# Side-chain choices in a minibinder for an ADF-H domain-containing protein

The target is an ADF-H domain-containing protein from Pentapetalae.

Target sequence: MANAASGMAVHDDCKLKFLELKTKRTYRYIVYKIEEKQKQVTVEKLGEPGQSYEDFTACLPADECRYAVYDFEFLTEGNVPKSRIFFIAWSPDTSKVRSKMIYASSKDKFRRELDGIQIELQATDPSEMDLDVFKSRAK

Starting binder sequence: DPYFEGLSPKEKKRYLKRKRFREDMAQFKEFGEIMEQSYKETGDKEEFEARFKAFIILLTKAIKAFLSQ

Predicted complex (target, then binder):
């Protein structure tokens, strides 16, 4: 199969950095960007474990699409720490239709490269990524 | 644009809404051409189906946005 001929490629760092997040908890989040000229998804930003939700959302442009993963930590009813790895498809309403189509159509293939995603969020504005949404979905 | 600048605020809003819709439709047309060409080159049905699904969803959203206030 000719991956370049079939569309969007995945830069090796995307999978490698995700594996570090999953197995070593090296990053709180990863922001991914499609480089349209190169026809590939790349790592744009790696979030330090101590960074906040606000630090993460600040990495998402108001008018451009991104993919991201976020390691959401919470306590169960029994006060046991758990985490859930979220995949976020950020597609703000103000972004270009071309970008929305490229990101929407590439999503499932890209997500399959990231083994261990537990929850997917599709977000078009910050309210769809509120911490209450994360908590509700993590249950 | 002297025509645009002479419009009332309500008329400017309608003008920009129509302009946005025309620009969106041009991008849908271009993407349709990309979908067709890519399928001809690769035969990748899964890719085509994913693109077509995105196309339908986003086109519907663009039409609803155009028809709303």
């Amino acid at each position: 199969m000719a991956n370049a001929a079939s569309g969007m490629a995945v830069h090796d760092d995307c999978k490698l950095k995700f594996l570090e997040l999953k197995t070593k908890r090296t990053y709180r989040y990863i922001v991914y960007k499609i480089e349209e000229k190169q026809k590939q998804v790349t790592v744009e930003k790696l979030g330090e474990p101590g960074q906040s939700y606000e630090d993460f959302t600040a990495c998402l442009p108001a008018d451009e699409c991104r993919y991201a993963v976020y390691d959401f930590e919470f306590l169960t009813e029994g006060n046991v720490p758990k985490s859930r790895i979220f995949f976020i498809a950020w597609s703000p309403d103000t972004s270009k239709v071309r970008s929305k189509m490229i990101y929407a159509s590439s999503k499932d293939k890209f997500r399959r490269e990231l083994d261990g995603i537990q929850i997917e969020l599709q977000a078009t504005d910050p309210s769809e990524m509120d911490l209450d949404v994360f908590k509700s979905r993590a249950k | 644009d002297p025509y645009f600048e002479g419009l009332s605020p309500k008329e400017k809003k309608r003008y920009l809404k129509r302009k946005r819709f025309r620009e969106d439709m041009a991008q849908f047309k271009e993407f349709g051409e990309i979908m067709e060409q890519s399928y001809k080159e690769t035969g990748d049905k899964e890719e085509f189906e994913a693109r077509f699904k995105a196309f339908i969803i986003l086109l519907t959203k663009a039409i609803k946005a155009f028809l709303s206030q």

All structures and binding outcomes here are predictions from modeled complexes, not measurements.

## Around target R98 and S6

If the binder takes on E30D, its predicted engagement with the target is about the same. E30, on the binder's second helix, forms a salt bridge with target R98, whereas the shorter aspartate makes no lasting contact. That bridge therefore seems to contribute little. The starting design remains the template, the best design so far, from which each new candidate is made.

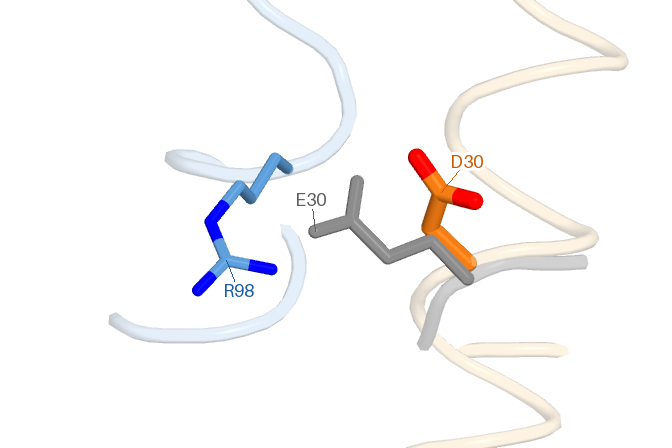
E30D beside target R98, with the old side chain in gray, the new one in orange and target residues in blue. Only one of the repeated predictions is pictured each time, with dashes for its possible hydrogen bonds; the text counts only contacts that most of the models share.

E47N, on the binder's third helix, is a probable improvement in modeled binding. The glutamate lies against target S6 and hydrogen-bonds to the backbone of target G7. The asparagine hydrogen-bonds to S6 instead, and binder D44 gains a bond to the same serine. Removing a negative charge near D44 may help this polar cluster settle. This candidate becomes the template.

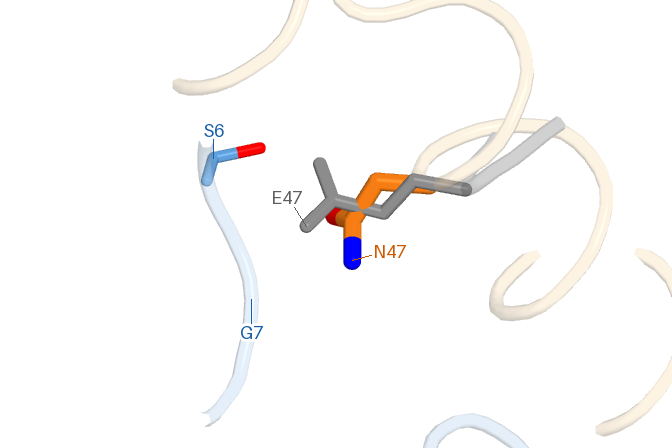
E47N with target S6 and G7.

## Along target V97, M101 and S105

The F28L candidate's predicted affinity sinks far below the template's. Binder F28 rests against the hydrophobic side chains of target V97 and M101. With leucine in its place, the binder cannot be positioned reliably on the target, so there are no new contacts to explain the drop. Even an exchange between hydrophobic residues can be costly, and F28 stays.

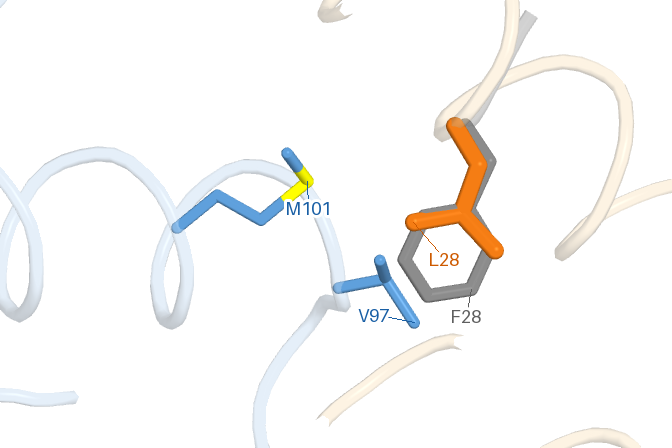
F28L with target V97 and M101.

For the A50V candidate, computed affinity falls relative to the template. Both alanine and valine touch target S105, but the surroundings shift. Binder R20 and N47 gain hydrogen bonds to the backbone of target S95 and S6, respectively. Meanwhile, binder F28 parts from target M101, binder D44 loses its bond to target S6, and binder E46 loses its salt bridge to target R112. The branched valine may need more room than this spot offers, nudging other contacts apart. A50 is kept.

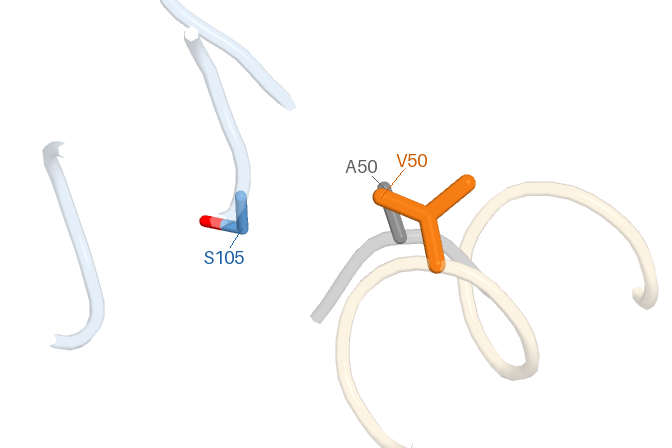
A50V with target S105.

## The binder's loop and second helix

D44S, compared with the template, is predicted to reduce affinity sharply. From a binder loop, D44 nestles against target S6 and hydrogen-bonds to it, including to its backbone. The serine candidate yields no trustworthy bound arrangement. A shorter, uncharged side chain may be unable to replace the carboxylate's hydrogen bonds, though there is no dependable structure to confirm this. The template retains D44.

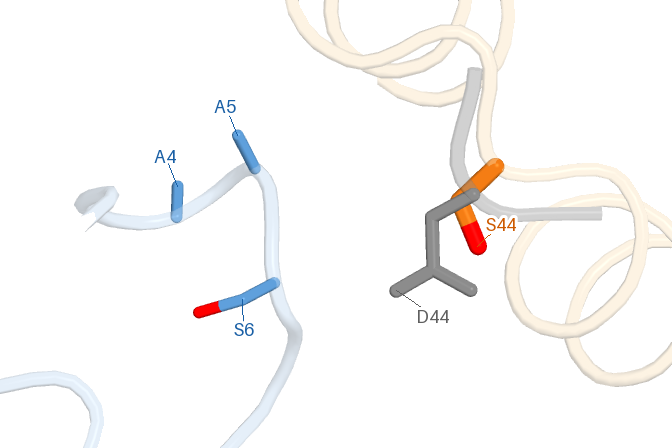
D44S with target A4, A5 and S6.

If the binder takes on I34E, its engagement with the target is expected to be greatly enhanced. The isoleucine only grazes target R98, while the glutamate forms a salt bridge with it. Binder Q27 also comes to lie against R98, and binder A54 shifts from target A104 to M101. Position 34, about one helical turn from position 30, seems well placed to offer the arginine an opposite charge. This candidate, carrying both E47N and I34E, becomes the template.

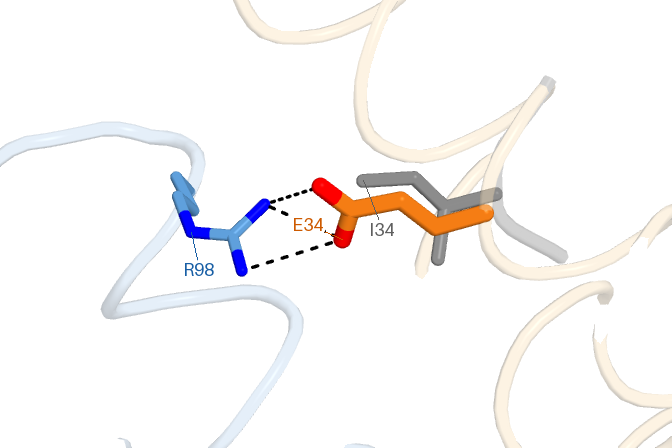
I34E with target R98.

## Facing target V97 to I102

F28S is a probable wash in predicted binding. Serine only brushes target V97 and M101, where the phenylalanine sits snugly. Binder Q27 gains contact with target K96 and binder N47 adds a hydrogen bond to target S6, which may compensate. The contacts do not explain why serine is tolerated when leucine is so costly, but the two substitutions are made on different templates, and only this one has E34. F28 is retained.

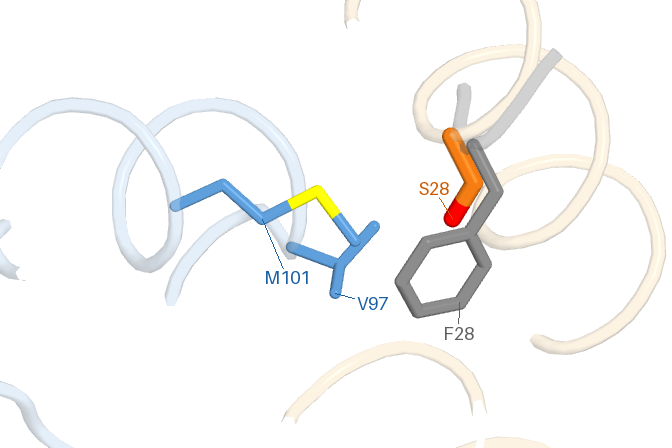
F28S with target V97 and M101.

The Q27D candidate's modeled affinity stays about level with the template's. Binder Q27 leans on target V97 and R98 and hydrogen-bonds to their backbone. Aspartate keeps the close contact without the hydrogen bonds, suggesting that those bonds are dispensable, at least when an acidic group sits near the arginine. The template is unchanged.

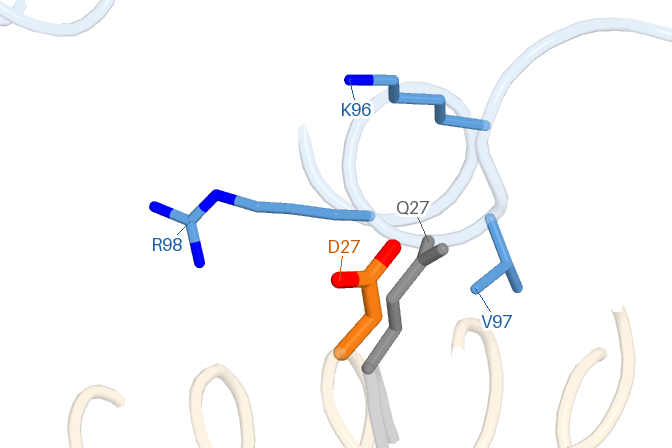
Q27D with target K96, V97 and R98.

For the F31K candidate, predicted affinity falls steeply. The ring of binder F31 covers target M101 and I102. Lysine touches target R98 and M101, but it leaves I102 and brings a positive charge close to the arginine. Binder E30 gains a salt bridge to R98, while binder A54 loses M101. Charge repulsion and poorer hydrophobic cover probably both contribute, and the substitution is dropped.

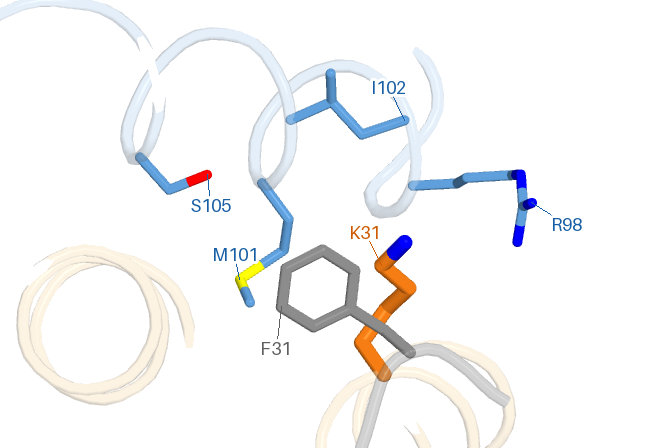
F31K with target R98, M101, I102 and S105.

## The target's N-terminal segment and the M101 helix

N47Y, compared with the template, is predicted to roughly preserve affinity. The asparagine's hydrogen bond to the backbone of target S6 gives way to a tyrosine resting on target G7, and binder A54 loses contact with target M101. Position 47 apparently has room for a large side chain and does not depend on that bond. N47 stays.

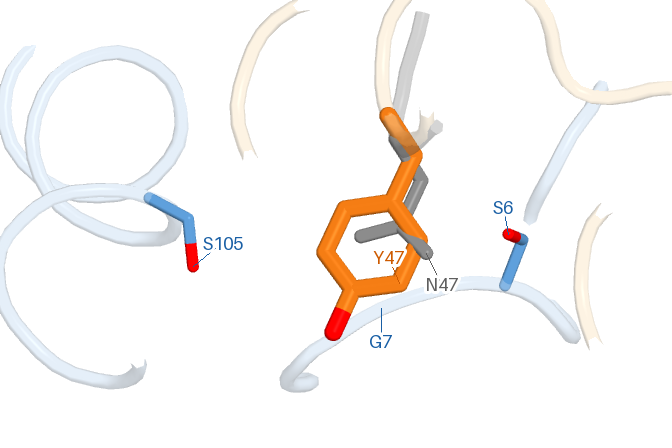
N47Y with target S6, G7 and S105.

If the binder takes on F31L, its engagement with the target is expected to be impaired. Leucine reaches target V97, R98 and M101 but gives up the phenylalanine's contact with target I102. Binder M35 and R51 move onto M101 as binder F28 and A54 leave it, and binder Q27 no longer rests against R98. Leucine costs less than lysine, plausibly because it is hydrophobic and uncharged, yet the aromatic ring seems to fit this patch better than either. The template keeps F31.

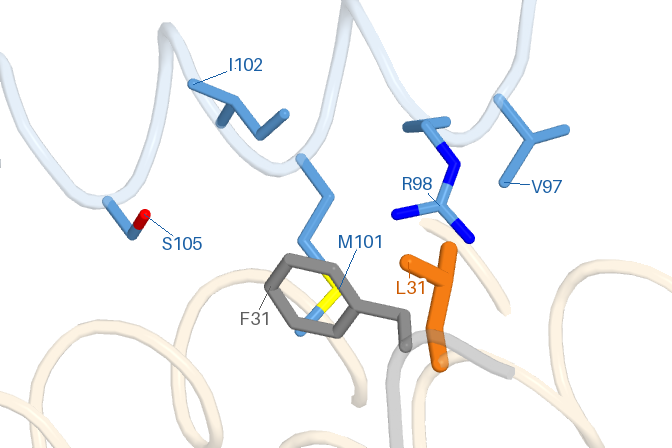
F31L with target V97, R98, M101, I102 and S105.

## Beside target A4 to G7

T42L probably makes little difference to computed binding. Binder T42 touches target S6, and the longer leucine reaches target A4 as well, while binder N47 gains a hydrogen bond to S6. Added contacts do not necessarily make a better design, and the substitution is not carried forward.

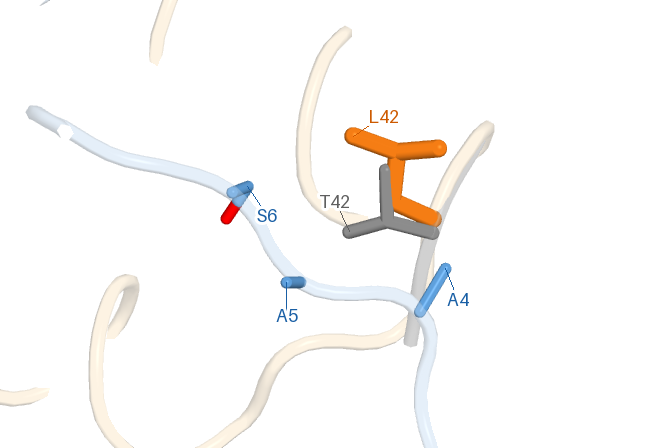
T42L with target A4, A5 and S6.

The G38 side of this surface is tested by S38G, whose predicted affinity stays about level with the template's. Binder S38 only skims target S6, and glycine has similarly faint contact with target A4. There seems to be little interaction to lose, and glycine's tendency to loosen helices brings no evident penalty here. S38 remains.

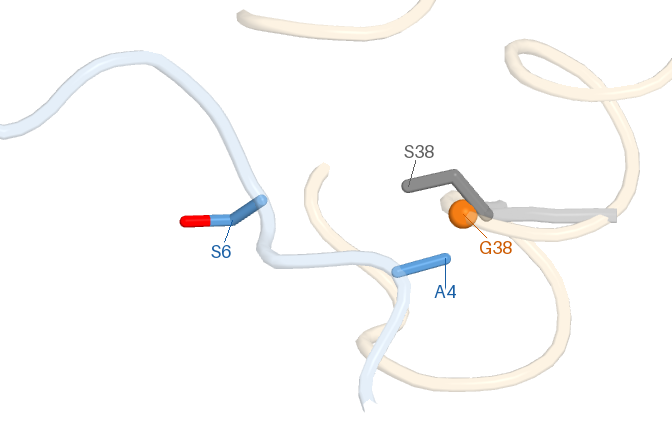
S38G with target A4 and S6.

For the N47G candidate, modeled affinity holds roughly steady. Glycine loses the asparagine's hydrogen bond to the backbone of target S6 and scarcely meets that residue, but binder R51 picks up a bond to the same backbone. Since asparagine, tyrosine and glycine fare alike, the earlier gain from E47N may owe more to removing glutamate than to adding asparagine. The template keeps N47.

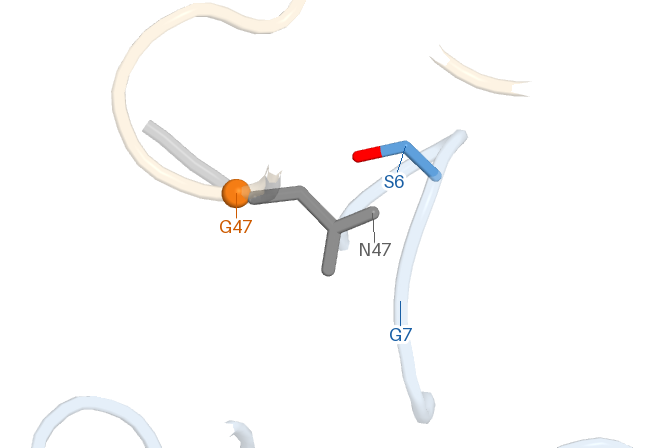
N47G with target S6 and G7.

## Around target V97

Q27L, compared with the template, is predicted to reduce affinity greatly. Leucine cannot make the glutamine's hydrogen bonds to the backbone of target V97 and R98, and it hardly reaches either residue. Binder D24 also loses V97, although binder F31 gains contact with V97 and R98 and binder E30 forms a salt bridge with R98. Aspartate lacks the same hydrogen bonds and is tolerated, so the likelier problem is the loss of a closely fitting polar group. Q27 is kept.

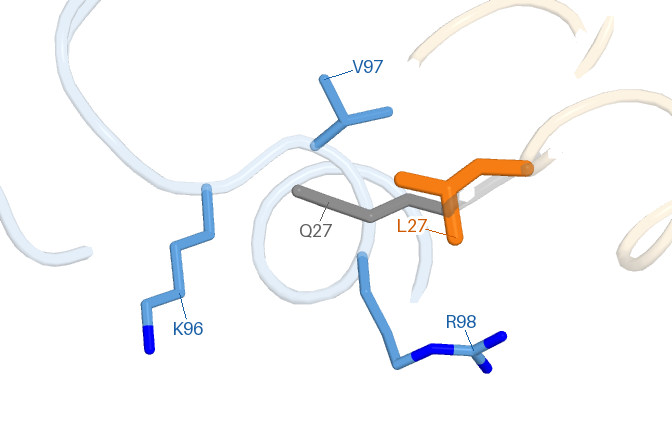
Q27L with target K96, V97 and R98.

If the binder takes on D24F, its predicted engagement with the target is severely impaired. Both side chains lie against target V97. With phenylalanine, however, binder Q27 no longer rests against target R98, and binder A54 slips from target M101 to A104. The bulky ring may shift how the binder sits, though these modest changes do not fully explain so large a loss. D24 stays.

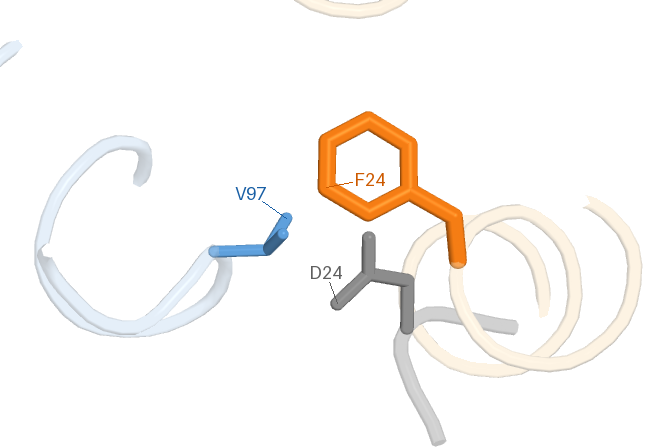
D24F with target V97.

## The whole interface

The best design overall carries I34E and E47N. It is predicted to bind far better than the starting design, and its interface is modeled with confidence.

Final binder sequence: DPYFEGLSPKEKKRYLKRKRFREDMAQFKEFGEEMEQSYKETGDKENFEARFKAFIILLTKAIKAFLSQ

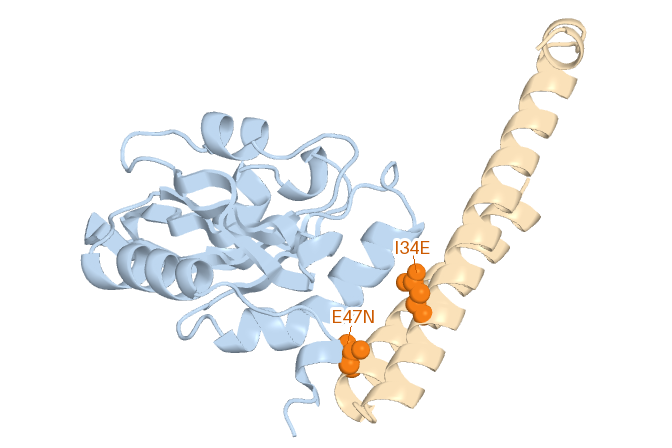
The whole final complex, with the target in pale blue, the binder in pale orange and the side chains from I34E and E47N as orange spheres.

The predictions favor a binder that covers the hydrophobic patch at target V97, M101 and I102 and surrounds it with polar partners. Binder position 31 does best with phenylalanine among the residues tried, while binder A54, F55 and L58 also surround M101. Target R98 favors a glutamate at binder position 34, and target S6 an aspartate at binder position 44. Near target V97, the binder does well with aspartate at 24 and glutamine or aspartate at 27, while a small alanine at 50 suits target S105. Salt bridges from binder E46 and K61 to target R112 and D93, respectively, are present but not tested by substitution.

Binder positions 30, 38 and 42 tolerate the substitutions tried, and position 47 accepts uncharged residues of very different sizes. Position 28 gives mixed results, so phenylalanine is the cautious choice. On the binder, the predictions argue against a positive charge or leucine at 31, leucine at 27, a large ring at 24, serine at 44, glutamate at 47 and added bulk at 50.